Biochemist: We have a 67-residue minibinder against the heterocyst frequency control protein PatD from Planktothrix.

Target sequence: MLSKSTSQAIDQFQNTLKQLHTTLILVPFDSTDLKQTFQQAKVTFQTQIMGINESDFDPPVESKIQSYLTETHKQMRLLEMDLKFLQASHQSATFRTRLTQIQNRLDLLLSYGEAILKDV

Starting binder: MSRADRRAVRQVRRMWDDPNVDADQILRAIKGLARRLGVDVKDLARDVARDVGVDPDDLGDPAAAYD

Co-folded model of the target and the binder:
Amino acid sequence: MLSKSTSQAIDQFQNTLKQLHTTLILVPFDSTDLKQTFQQAKVTFQTQIMGINESDFDPPVESKIQSYLTETHKQMRLLEMDLKFLQASHQSATFRTRLTQIQNRLDLLLSYGEAILKDV
Amino acid sequence: MSRADRRAVRQVRRMWDDPNVDADQILRAIKGLARRLGVDVKDLARDVARDVGVDPDDLGDPAAAYD
Repeated sequence: MLSKSTSQAIDQFQNTLKQLHTTLILVPFDSTDLKQTFQQAKVTFQTQIMGINESDFDPPVESKIQSYLTETHKQMRLLEMDLKFLQASHQSATFRTRLTQIQNRLDLLLSYGEAILKDV
Repeated sequence: MSRADRRAVRQVRRMWDDPNVDADQILRAIKGLARRLGVDVKDLARDVARDVGVDPDDLGDPAAAYD
């Protein structure tokens, strides 16, 4: 079972990802708002998610938490890089392609949190 | 991959694992190391992606971010 504090941390992080997802749906979006919303997600990840210690949980919960932390960290790194590439986009076709990739990555990140909150 | 190339990938891997290092620093390090080694930035980025366990196609082209 997830502890209440761990479930709350993951839920808080999920909310920041949902806000970022919403920002990207509203086209045209404000680049300042995008940066602020991503920074909120990044800070929440760093302060509330990266500190979760999977060894505090019994197998199989430990294994699911380890997978969640490992994959979410990789995707957050890639998301930050995606946003840099989006900012550098000068052609509308390139911008739309990168925006779609970011949306797909956010969907993936959201699915990780949904799965761990549901299954544990 | 050369011995120097493997050292460069391990250096970026350590940065990737460090929570205090952000994406800008990682992208700049890849570009700088590739330049010093005389290798293609995209090739080094793909080697880094493989080492950290992400899809090489997801990492993109670090040179495009810092023209």

How does it sit?

Structural biologist: The structures and outcomes here are all computed, not measured, with each change judged by how a model rates the predicted interface. The binder lies along a mostly helical face of the target. Its W16, at the end of helix 1, and I26, in helix 2, rest against target R77 and M81, while the backbones of W16, D18 and V21 hydrogen-bond to R77. Binder P19 meets target M50, and D24 forms a salt bridge with target K84. Binder helix 4 reaches the target's L78, M81, F85 and R105.

Biochemist: Take that as the template, the design to beat. In its helix 4, D58 touches target L78 and pairs with R105, and A65 lies against F85. What do D58E and A65S do?

Structural biologist: Predicted binding is essentially unchanged, so the template stays. E58 keeps the R105 salt bridge but comes near the like-charged target D82, and S65 only grazes F85 and A88. Binder L59 leaves target M81, while D61 pairs with target R98, and A64 and Y66 meet F85. Gains and losses may simply cancel.

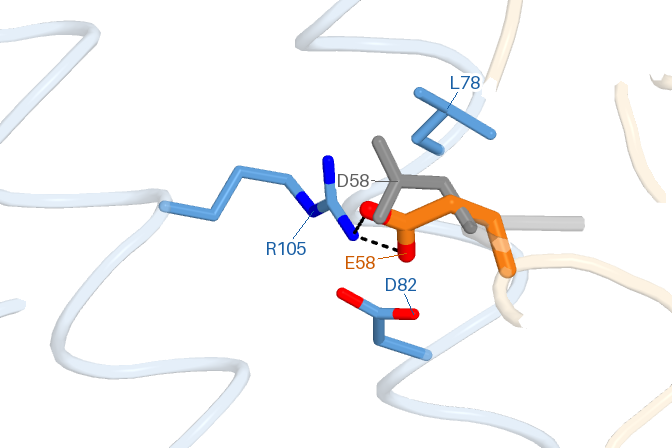
D58E beside target L78, D82 and R105, with the old side chain gray, the new one orange and target residues blue. Each close-up shows one of several predicted models, with close polar atoms joined by dashes; the text counts only contacts that most of the models share.

Biochemist: What about D18T with V54A? Both are loop residues: the D18 backbone bonds to target R77, and V54 contacts K74 and L78.

Structural biologist: The modelled interface deteriorates, and the variant has no reliable placement. Alanine offers less nonpolar surface, and threonine might reshape the loop that holds R77, but either could be responsible.

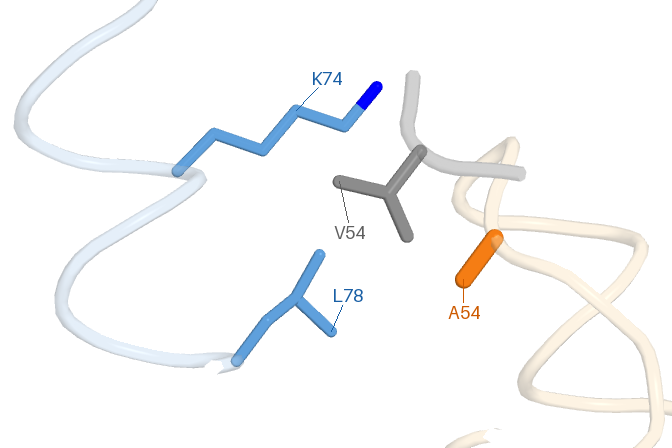
V54A with target K74 and L78.

Biochemist: Binder A23, early in helix 2, sits against target E80 and M81, and A65 against F85. Suppose we have A23W and A65F?

Structural biologist: That is expected to be a weaker binder, with no trustworthy pose. Both changes put large rings where a methyl group already reaches the target, so crowding is plausible.

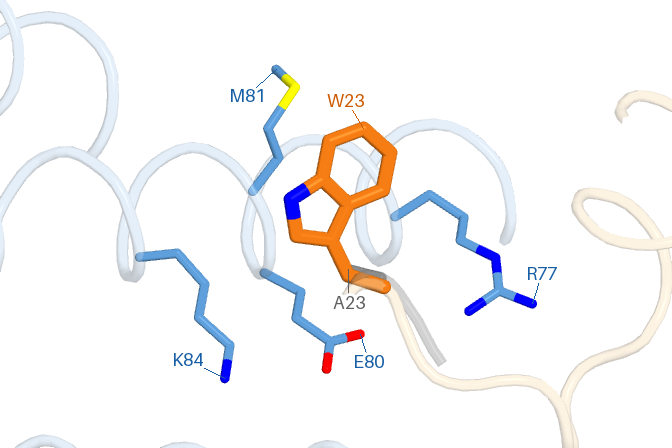
A23W with target R77, E80, M81 and K84.

Biochemist: And W16Q with V54W? W16 lies over target R77 and M81, and V54 meets K74 and L78.

Structural biologist: Predicted binding is weaker, and the model cannot settle on an arrangement. Glutamine gives up the broad ring that suits arginine and methionine, while tryptophan may be too bulky at 54. Their effects can't be separated.

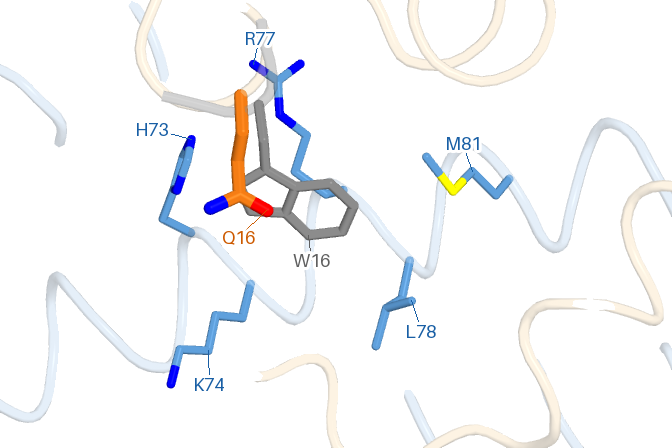
W16Q, laid onto the template's pose, with target H73, K74, R77, L78 and M81.

Biochemist: In helix 4, A64 just brushes target A88, and A65 contacts F85. How do A64M and A65G fare?

Structural biologist: The modelled interface holds about level, and neither is kept. M64 now lies against target F85, while G65 only skims F85 and R98. The methionine may replace the contact lost with the alanine.

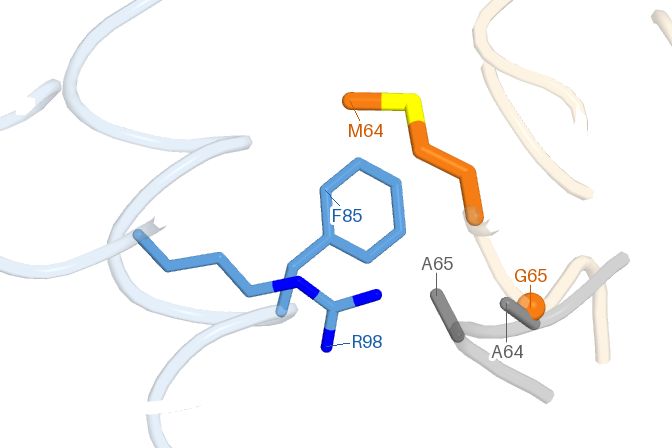
A65G and A64M with target F85 and R98.

Biochemist: The loop before helix 2 holds V21, whose backbone bonds to target R77, and D22, near the like-charged E80. What happens with V21W and D22H?

Structural biologist: The variant is expected to bind more weakly, and its position is uncertain. Any relief of charge repulsion seems outweighed, perhaps because the rings disturb the loop or because aspartate helps cap the start of helix 2.

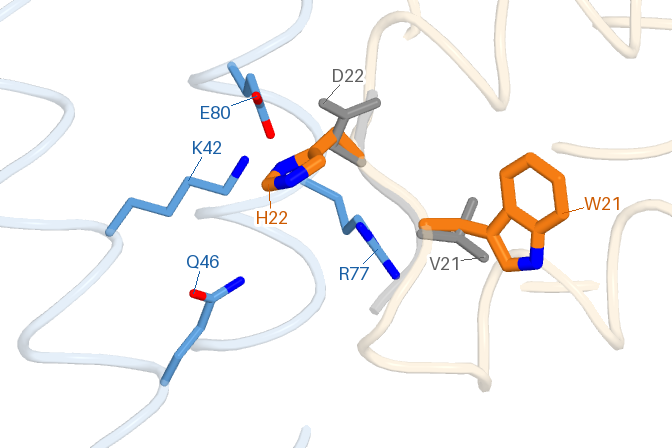
V21W and D22H, laid onto the template's pose, with target K42, Q46, R77 and E80.

Biochemist: Consider A23G and V52M. A23 touches target E80 and M81, while V52, in helix 3, has only a glancing contact with K74.

Structural biologist: The modelled interface deteriorates, leaving no dependable pose. Glycine removes the contacting methyl and tends to loosen helices, though the longer side chain at 52 could also be to blame.

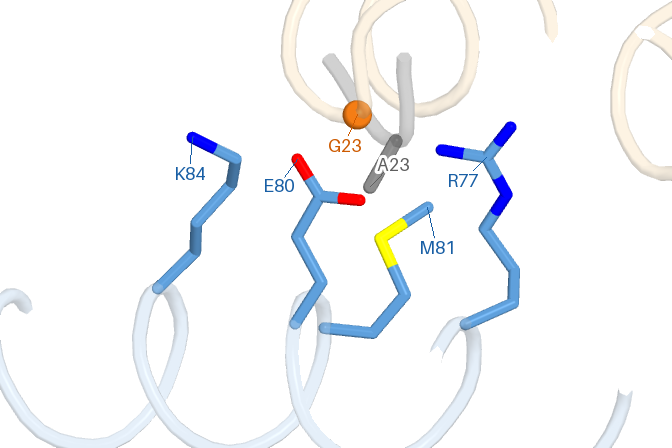
A23G with target R77, E80, M81 and K84.

Biochemist: Binder L27 in helix 2 and L59 in helix 4 both lean on target M81. What of L27V with L59Q?

Structural biologist: Weaker predicted binding, with no clear docking. One leucine shrinks and the other turns polar, which probably thins the hydrophobic cover over M81 and may unsettle the binder's core.

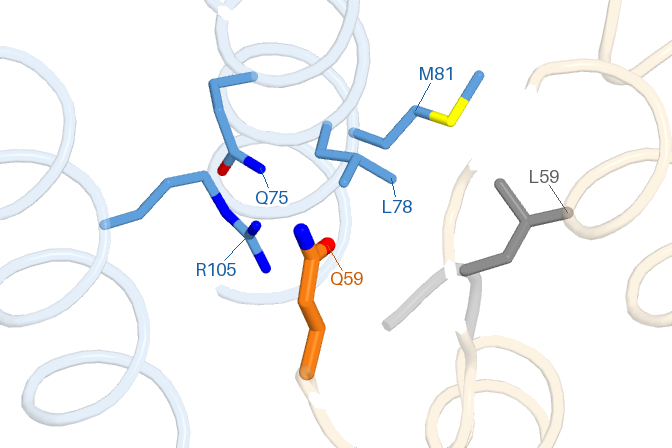
L59Q, laid onto the template's pose, with target Q75, L78, M81 and R105.

Biochemist: And A23E with L27P? Both original residues contact target M81, and A23 also meets E80.

Structural biologist: This one is expected to be a weaker binder, and the model can't place it with any assurance. Glutamate would bring negative charge beside target E80, and proline interrupts a helix's hydrogen bonding. Either might be enough.

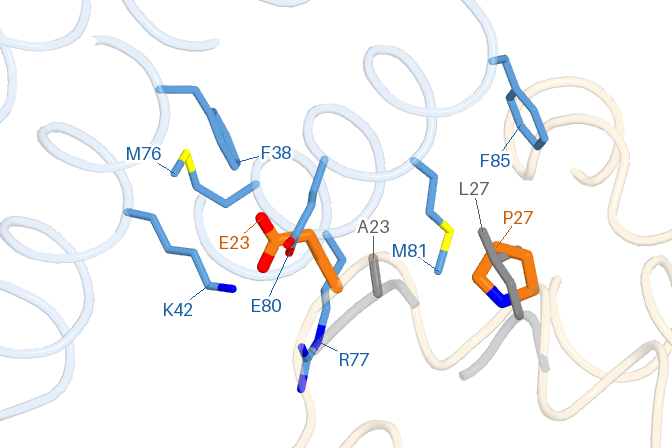
A23E and L27P, laid onto the template's pose, with target F38, K42, M76, R77, E80, M81 and F85.

Biochemist: How about D22S and L27F, replacing the acid near target E80 and the leucine on M81?

Structural biologist: Predicted binding weakens, and no convincing pose emerges. Valine, proline and phenylalanine at 27 have each appeared in a weaker prediction, so leucine's shape may matter, but each came with a second change.

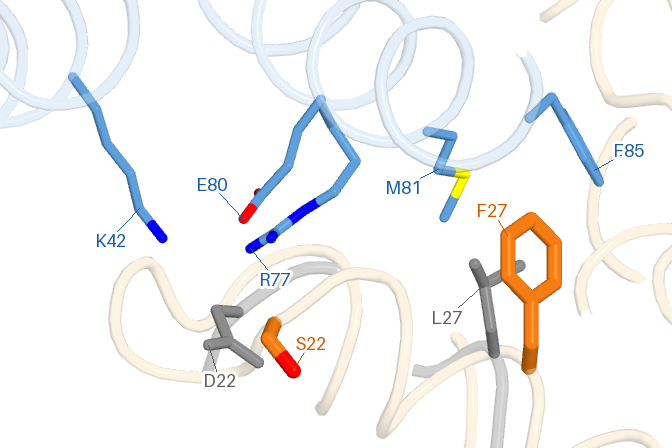
D22S and L27F with target K42, R77, E80, M81 and F85.

Biochemist: M15, in helix 1, makes only faint contact with target R77. What does M15E do alone?

Structural biologist: The modelled interface deteriorates, and the pose becomes unreliable. So slight a contact doesn't explain that. The methionine may support the binder's own fold in a way a charged residue cannot.

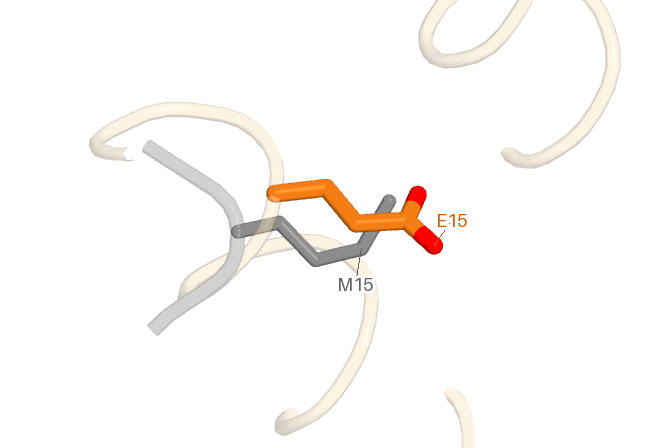
M15E, with no target residue close enough to be drawn.

Biochemist: Binder P19 touches target M50 from its loop, and P62 in helix 4 has no consistent partner on the target. What follows from P19V and P62L?

Structural biologist: The modelled interface improves, and this variant becomes the template. V19 nestles against target F45, M50 and H73, and its backbone hydrogen-bonds to Q46. L62 lies on F85. Meanwhile binder D58 gives up target L78 and R105, and L59 leaves M81. Both new side chains find nonpolar surface, and replacing proline frees a backbone NH, so either change could supply the gain.

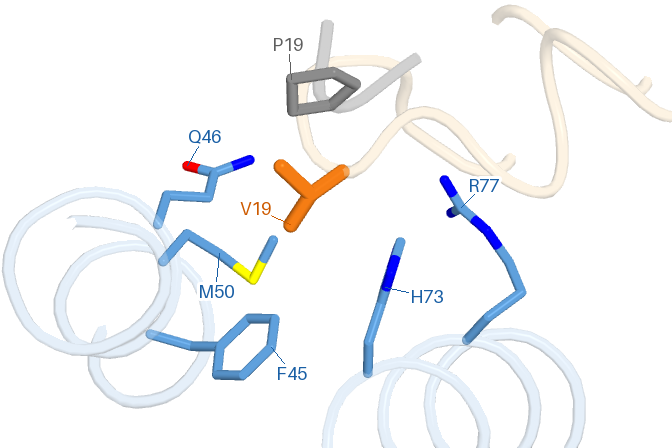
P19V with target F45, Q46, M50, H73 and R77.

Biochemist: In this template, A23 contacts target E80, M81 and K84, with a backbone hydrogen bond to E80. D58 now rests on F85 and pairs with R98. What about A23R with D58E?

Structural biologist: Predicted binding is far weaker, with no credible pose. Arginine could in principle pair with E80, but it is probably too long for this spot and would be near target K84. D58E was tolerated earlier, which casts suspicion on A23R, although position 58 had different partners then.

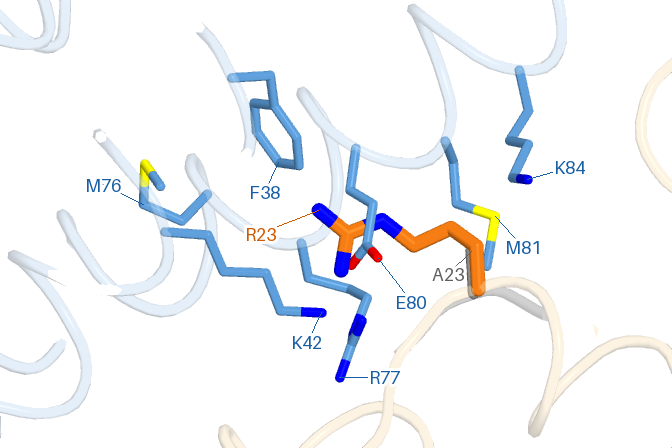
A23R, laid onto the template's pose, with target F38, K42, M76, R77, E80, M81 and K84.

Biochemist: Then A23V by itself, at that same spot against target E80, M81 and K84?

Structural biologist: It is expected to be a weaker binder. V23 still touches those residues, and binder L59 regains M81, but the backbone hydrogen bond to E80 is gone. The branched side chain probably holds helix 2 slightly away. A close fit to alanine would agree with every variant at this position, though only this one isolates it.

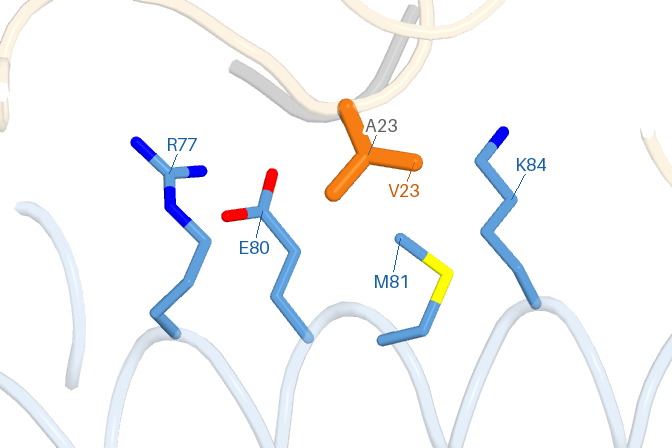
A23V with target R77, E80, M81 and K84.

Biochemist: G60, in helix 4, makes no lasting contact with the target. What does G60A do?

Structural biologist: Predicted binding is stronger, and the change joins the template. A60 doesn't engage the target either, but binder L62 now also reaches target K84. Alanine favors a helix more than glycine does, so it may steady the segment presenting L62.

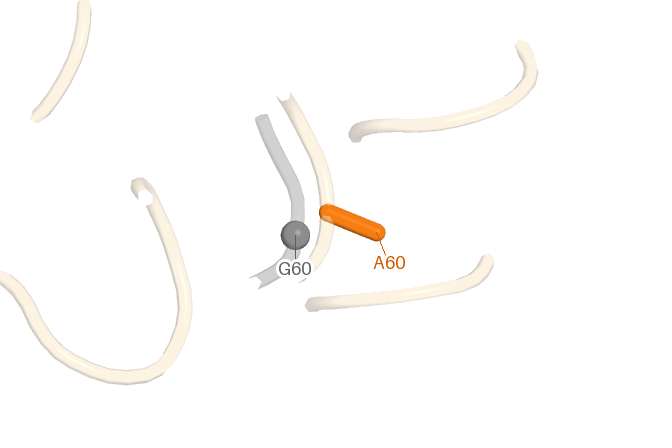
G60A, with no target residue near enough to be drawn.

Biochemist: Neither R35 in helix 2 nor D55 in the loop before helix 4 touches the target consistently. How do R35A and D55P come out?

Structural biologist: The modelled interface improves, so both are carried forward. A35 stays clear of the target, P55 grazes F85, and the neighboring binder V54 now rests on that ring. Proline may stiffen the loop in a useful shape, but a contribution from R35A can't be excluded.

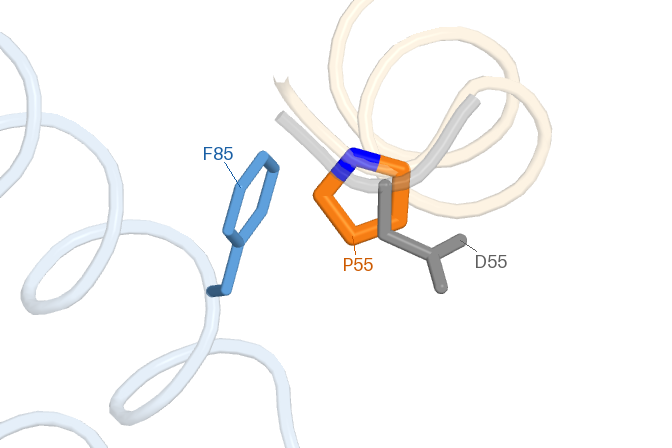
D55P with target F85.

Biochemist: Binder D24, in helix 2, forms a salt bridge with target K84. What about D24S?

Structural biologist: The variant is expected to be a far weaker binder, and the template stays. S24 hardly reaches K84, and a neutral hydroxyl cannot replace the charge pairing. With nothing else changed, that salt bridge looks like a major anchor.

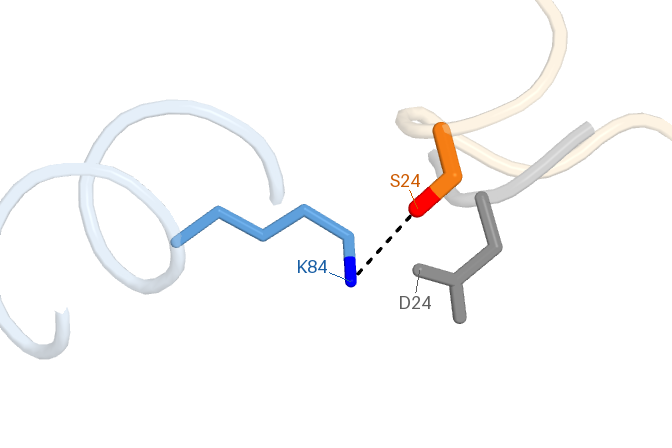
D24S with target K84.

Biochemist: Which design is best overall?

Structural biologist: The one carrying P19V, R35A, D55P, G60A and P62L. Its predicted binding is far stronger than the starting design's, and its interface is modelled with confidence.

Final binder: MSRADRRAVRQVRRMWDDVNVDADQILRAIKGLAARLGVDVKDLARDVARDVGVPPDDLADLAAAYD

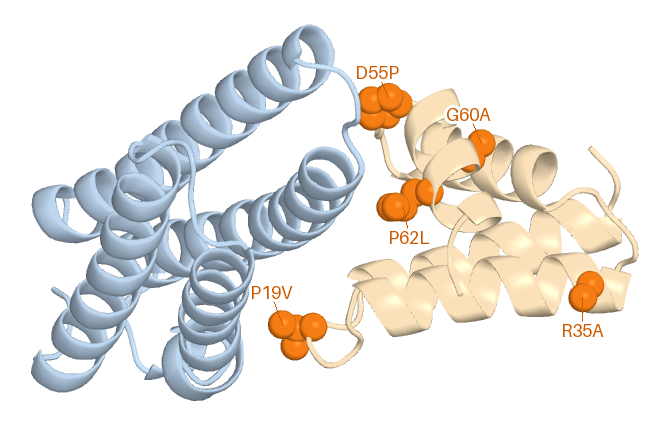
The whole final complex, with the target pale blue, the binder pale orange and side chains that differ from the start as orange spheres.

Biochemist: So what does this target want from a binder?

Structural biologist: The predictions favor a binder that surrounds target R77, with backbone hydrogen bonds from positions 16, 18 and 21 and nonpolar cover from W16 and I26. W16 also covers target M81. Alongside, valine at 19 suits the patch formed by target F45, M50 and H73.

The clearest single-change evidence is for alanine at 23, close enough for its backbone to bond to target E80, and aspartate at 24, paired with K84. Target F85 takes hydrophobic partners in V54 and L62, while D58 lies against it and pairs with R98. Behind those contacts, the models favor alanine over glycine at 60, and possibly proline at 55.

They argue against enlarging position 23, removing the charge at 24 or putting an acid at 15. Less certainly, because the changes came in pairs, they discourage glycine at 23, replacing W16 or L27, and bulky rings at 21 or 54.